# Side-chain edits in a minibinder against an RCK C-terminal domain-containing protein

The starting design was a helical, 65-residue minibinder modelled against the strands and adjoining loops of an RCK C-terminal domain-containing protein from Xanthomonadales.

Target sequence: MTGCASLGNPRSNERLGWVKAIIEGAAITDRATHPCVAPLGAGEITAHRWVVVGIPHGRYRRMHTVMLPDAITVAKGDRVLINTADCAVPLRRSE

Starting binder: PSDAEIERTVNKFVNGRLDDFTFHYFLDEIDDSTVENRALFKRLLKERGGYKAYLRKLEEMEAQQ

Backbone model:
């Protein structure tokens, strides 16, 4: 029987990505396809700017649309950190 | 991306100096670019002996999914 590894170190879902685009909430047309957007009402969505973050995945890239915190400024091509499992964790810069 | 950026990226790749994150970023940029830019990228890889290594890298990345 193979021994089980200790589970005292939870897996991190923090991922390094790049800023693909910065969009106004009002410009998001396919809300249901974005896990961090879909549960929010239109007023909450439009009150914020959003960032499309590209993240390596195998031979391809996955795009994640996440809220841009008011205090953070980013530009296309900037490196950022997001949590792909928890939309409540805010995007932060990875200079 | 510009012709110069494409050439620099190919050179870094064939010399083993291109990290995986930057490689993914570049592939995304070139995929969103013109047919001319994609053709230049592939032509330079072939001319500089990197095309086989490029295809192998794509296969390795695919296997990691």
């Amino acid at each position: 029987m193979t021994g089980c590894a200790s589970l005292g170190n939870p897996r991190s879902n923090e991922r390094l990505g790049w800023v693909k685009a910065i969009i106004e909430g009002a410009a998001i047309t396919d809300r249901a396809t974005h896990p961090c957007v879909a549960p929010l009402g239109a007023g909450e969505i439009t009150a914020h700017r959003w960032v499309v973050v590209g993240i390596p995945h195998g031979r391809y890239r996955r795009m994640h649309t996440v809220m841009l915190p008011d205090a953070i400024t980013v530009a296309k091509g900037d490196r950022v950190l997001i949590n792909t499992a928890d939309c409540a964790v805010p995007l932060r810069r990875s200079e | 991306p510009s012709d110069a950026e494409i050439e620099r990226t190919v050179n870094k790749f064939v010399n083993g100096r291109l990290d995986d994150f930057t490689f993914h970023y570049f592939l995304d940029e070139i995929d969103d670019s013109t047919v001319e830019n994609r053709a230049l990228f592939k032509r330079l890889l072939k001319e500089r002996g990197g095309y086989k290594a490029y295809l192998r890298k794509l296969e390795e990345m695919e296997a990691q999914q």

All structures and binding effects described here were computed, and none was measured.

Binder helix 2 lay across the strands, gathering Phe21, His24 and Tyr25 around target Trp18. Its Thr22 hydrogen-bonded to target Arg79, while its Asp28, Asp31 and Asp32 faced target Lys20 and Arg61. Binder helix 4 and the tail rested against the target loop carrying Gly58 and Arg59. Each variant was made from the incumbent, the best design so far, and its edits were kept only if it took that place.

## 1. p.Phe21Arg

Binder Phe21 nestled among target Leu16, Gly17, Trp18, Pro56 and Arg79. Arginine was predicted to impair binding severely. No reliable pose emerged, probably because a positive charge suited neither this largely nonpolar patch nor its arginine.

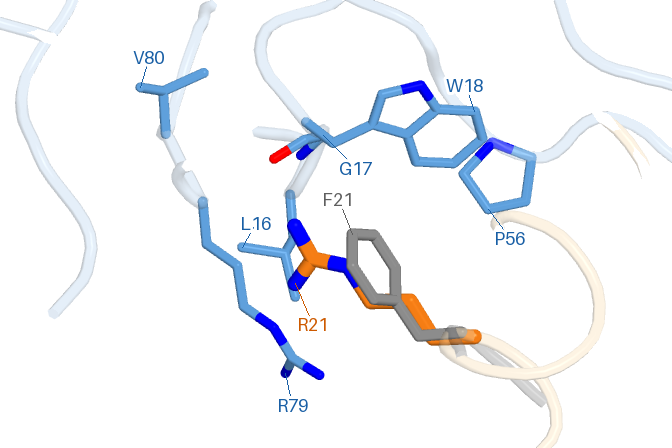
The p.Phe21Arg edit, overlaid on the incumbent's pose, with the old side chain gray, the new one orange and target residues, including Trp18, Pro56 and Arg79, blue. Only one of the repeated predictions is pictured each time, with dashes for its possible hydrogen bonds; the text counts only contacts that most of the models share.

## 2. p.Asp19Gly

Asp19, in a binder loop, only grazed target Arg79. The score was essentially unchanged, and the incumbent stayed. Glycine made no lasting contact, suggesting that the original one contributed little.

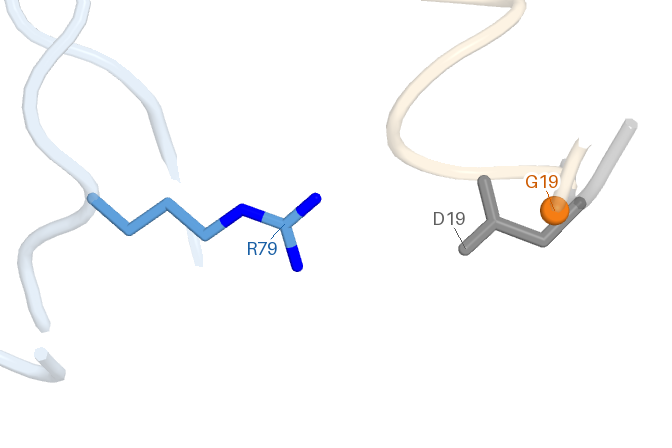
The p.Asp19Gly edit beside target Arg79.

## 3. p.Asp28Ala and p.Met61Arg

Binder Asp28 lay against target Trp18 and formed salt bridges with target Lys20 and Arg61, while binder Met61 leaned on target Arg59. The calculation strongly disfavored the pair and could not place the binder with confidence. Lost salt bridges, repulsion between arginines or both could have been responsible.

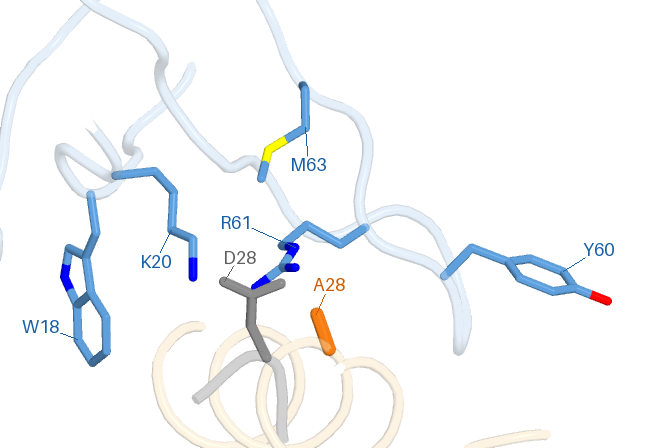
The p.Asp28Ala edit with target Trp18, Lys20 and Arg61.

## 4. p.Leu58Phe and p.Glu62Tyr

On binder helix 4, Leu58 brushed target Arg59 and Glu62 rested against it. This variant was far inferior by the score. Both rings packed against that arginine, but their bulk, or the loss of a nearby negative charge, may have outweighed the contact.

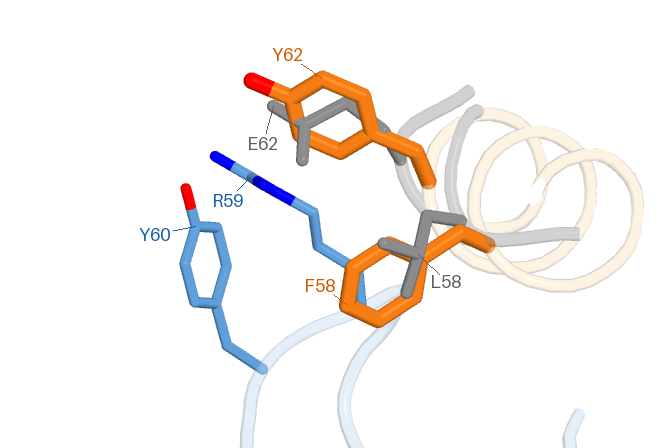
The p.Leu58Phe and p.Glu62Tyr edits with target Arg59 and Tyr60.

## 5. p.Asp32Glu

Binder Asp32 formed a salt bridge with target Lys20. Glutamate was expected neither to help nor to hurt, and it was not retained. The bridge survived, so charge seemed to matter more here than length.

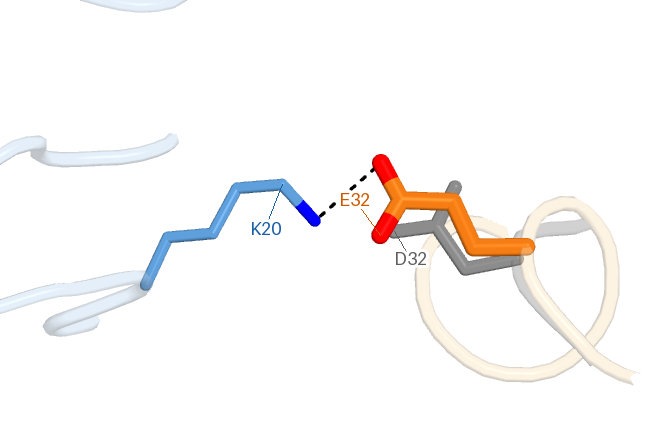
The p.Asp32Glu edit beside target Lys20.

## 6. p.Asp31Gln and p.Met61Gln

Binder Asp31 paired with target Arg61, and binder Met61 touched target Arg59. Together the edits were expected to hurt binding badly. The pose became uncertain, perhaps because glutamine supplied neither the acid's charge nor methionine's nonpolar surface.

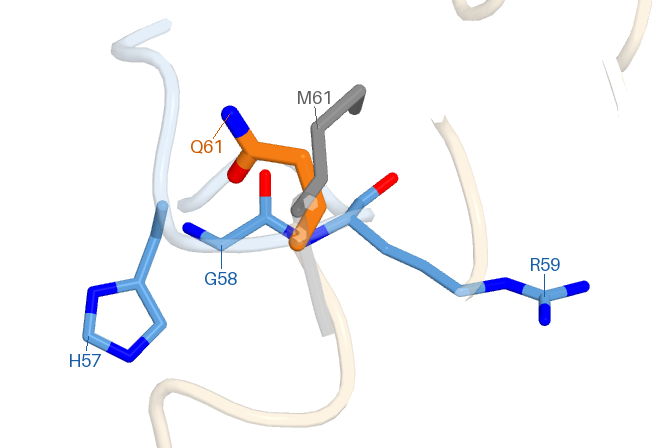
The p.Met61Gln edit, overlaid on the incumbent's pose, with target His57, Gly58 and Arg59.

## 7. p.His24Ser and p.Asp32Trp

Binder His24 sat against target Trp18 and Pro56, while binder Asp32 engaged target Lys20. The score put this variant far below the incumbent. No dependable pose was found. Serine was probably too small to replace the ring, and tryptophan could not form a salt bridge, but their effects were not separated.

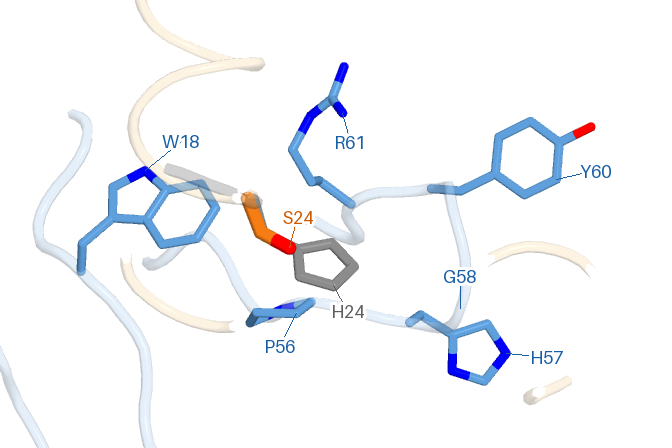
The p.His24Ser edit with target Trp18 and Pro56.

## 8. p.Phe21Val and p.Met61Glu

Binder Phe21 covered the patch around target Trp18, and binder Met61 adjoined target Arg59. A large impairment of binding was predicted, with no settled placement. Short, branched valine may have underfilled the patch, although either edit could have caused the loss.

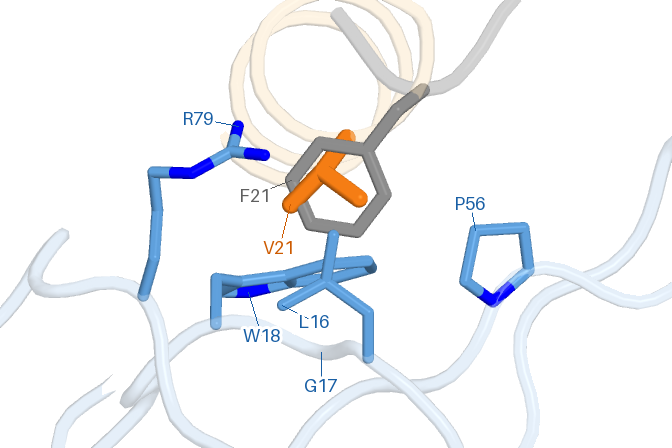
The p.Phe21Val edit with target Leu16, Trp18 and Pro56.

## 9. p.Phe21Met and p.Leu27Phe

On binder helix 2, Phe21 occupied that same patch, whereas Leu27 scarcely reached target Arg61. The combination was heavily disfavored by the calculation. Its pose was unreliable, possibly because flexible methionine replaced a flat ring poorly, or because the added phenylalanine crowded its neighbors.

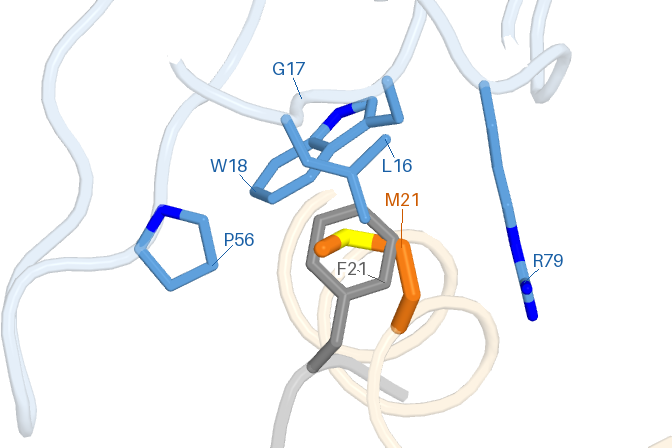
The p.Phe21Met edit with target Trp18, Pro56 and Arg79.

## 10. p.Met61Glu

Binder Met61, which lay along target Arg59, was now changed alone. Glutamate was predicted to impair binding greatly, and no trustworthy pose remained. Although an acid can pair with arginine, this position apparently needed nonpolar packing, a reading that also fitted the earlier arginine and glutamine variants. This edit alone could have accounted for the loss in variant 8.

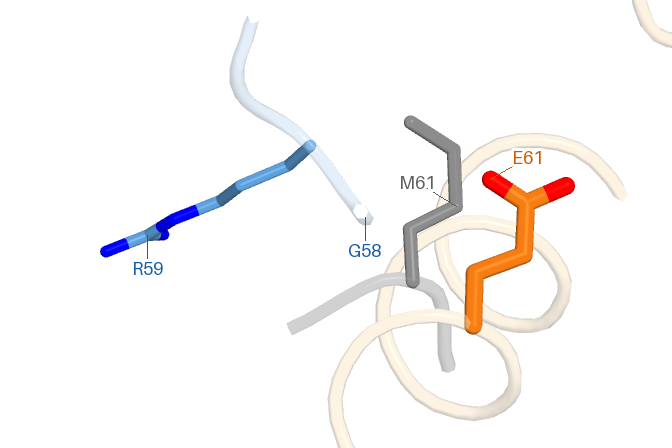
The p.Met61Glu edit with target Gly58 and Arg59.

## 11. p.Ile30Leu

Ile30, on binder helix 2, had no persistent contact with the target. The calculation favored leucine, and this variant became the incumbent. Leucine made no stable contact either, but binder Gln65 gained a hydrogen bond to target His57. Leucine's greater helix propensity or altered internal packing may have helped, though the local contacts offered no explanation.

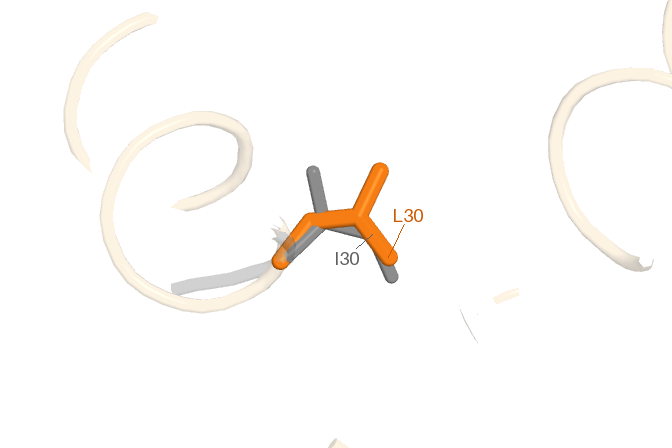
The p.Ile30Leu edit, with no target residue near enough to draw.

## 12. p.Leu58Tyr

In the new incumbent, binder Leu58 packed against target Arg59. Tyrosine was markedly inferior by the score. It kept that packing and added a hydrogen bond to the arginine, but binder Gln65 lost its bond to target Hisate57's position in the strand. As in variant 4, a ring here may have shifted helix 4 unfavorably.

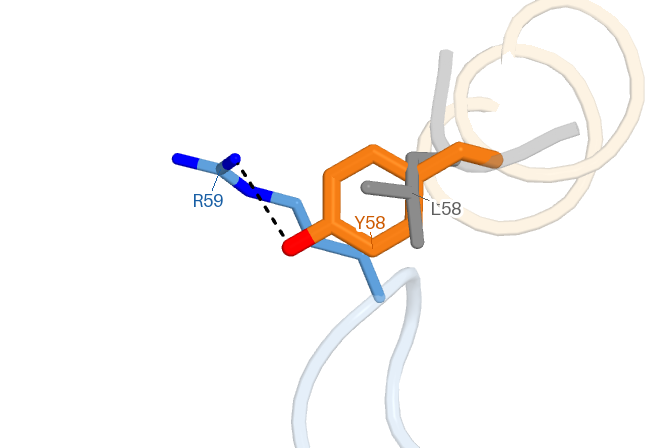
The p.Leu58Tyr edit beside target Arg59.

## 13. p.Phe21Trp and p.Asp31Ala

Binder Phe21 fitted beside target Trp18 and Pro56, and binder Asp31 bridged to target Arg61. These edits were expected to hurt binding substantially, and they left the pose unresolved. An oversized ring, a missing salt bridge or both were plausible causes.

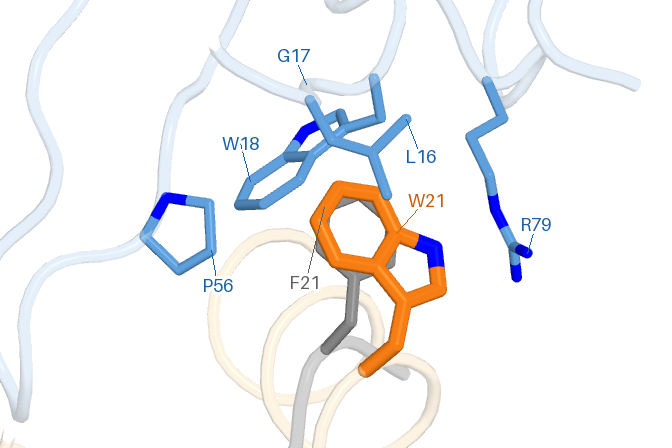
The p.Phe21Trp edit with target Leu16, Trp18 and Pro56.

## 14. p.Tyr25Glu

Binder Tyr25 contacted target Trp18 and Gly77. The variant scored about level with the incumbent and was set aside. Glutamate still touched target Trp18, suggesting that the ring and its reach to the glycine were dispensable.

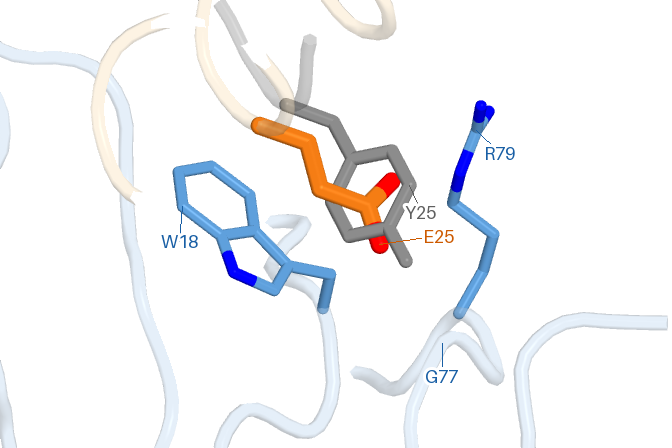
The p.Tyr25Glu edit with target Trp18, Gly77 and Arg79.

## 15. p.Glu29Asp and p.Asp32Ala

Binder Glu29 skimmed target Lys20 and Lys76, while binder Asp32 held its salt bridge to target Lys20. The calculation sharply disfavored this variant. Neither replacement kept a steady contact, and the bond from binder Gln65 to target His57 disappeared. The lost salt bridge was a likely cause, given that glutamate had been tolerated at binder position 32, but it was not tested alone.

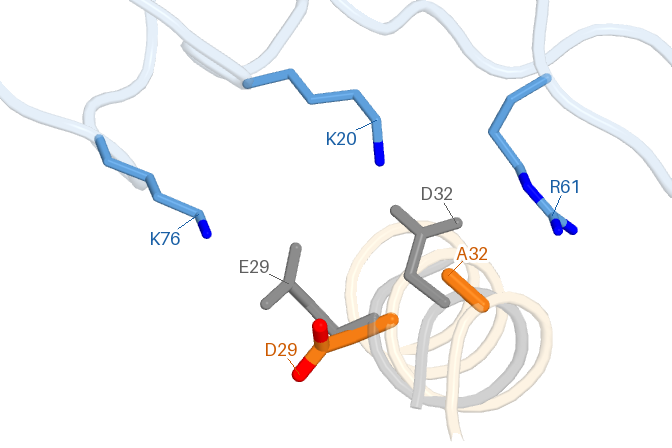
The p.Glu29Asp and p.Asp32Ala edits with target Lys20, Arg61 and Lys76.

## 16. p.Phe23Leu and p.Glu59Asp

Neither Phe23 on binder helix 2 nor Glu59 on binder helix 4 touched the target consistently. The pair was predicted to improve binding, and both edits were kept. Binder Leu23 stayed out of the interface, while binder Asp59 formed a salt bridge with target Arg59.

Binder Glu62 and Gln65 gained hydrogen bonds to the backbone of target Arg59 and Gly58, respectively. Binder His24 now reached target Arg61, while binder Asp28 lost its packing and salt bridge with that residue. The shorter acid may have seated helix 4 better, although the leucine could also have contributed through internal packing.

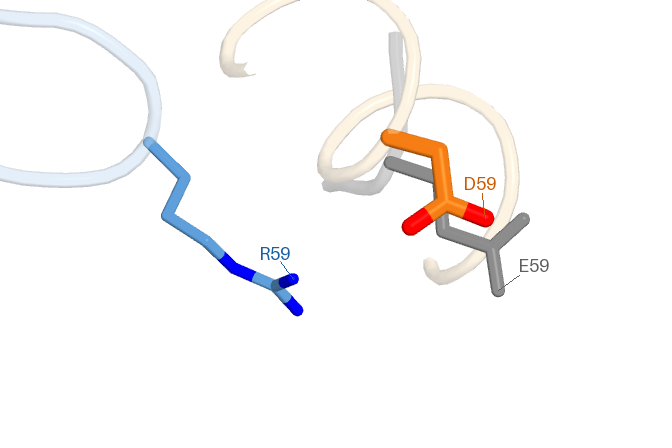
The p.Glu59Asp edit beside target Arg59.

## The final design and what the target wants

Variant 16 ranked highest. Carrying p.Phe23Leu, p.Ile30Leu and p.Glu59Asp, it was far superior to the start by the score, and its interface was predicted with confidence.

Final binder: PSDAEIERTVNKFVNGRLDDFTLHYFLDELDDSTVENRALFKRLLKERGGYKAYLRKLDEMEAQQ

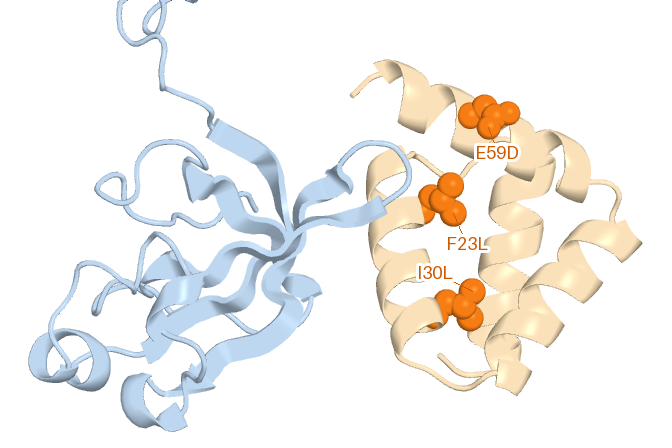
The final complex, with the target pale blue, the binder pale orange and side chains that differ from the start as orange spheres.

On binder helix 2, the predictions favored phenylalanine at 21 and histidine at 24 against target Trp18 and Pro56, with acids at 28, 31 and 32 facing target Lys20 and Arg61. Much of that evidence came from paired edits. Binder position 32 accepted either acid, and positions 19 and 25 tolerated the replacements tried. Away from the interface, leucine was favored at binder position 30, and at 23 as part of a pair.

On binder helix 4, the predictions favored surrounding target Arg59 with nonaromatic, nonpolar side chains at 58 and 61 and acids at 59 and 62. They argued most directly against arginine at binder position 21, tyrosine at 58 and glutamate at 61, and they also disfavored every variant that removed the charge of a salt-bridging acid.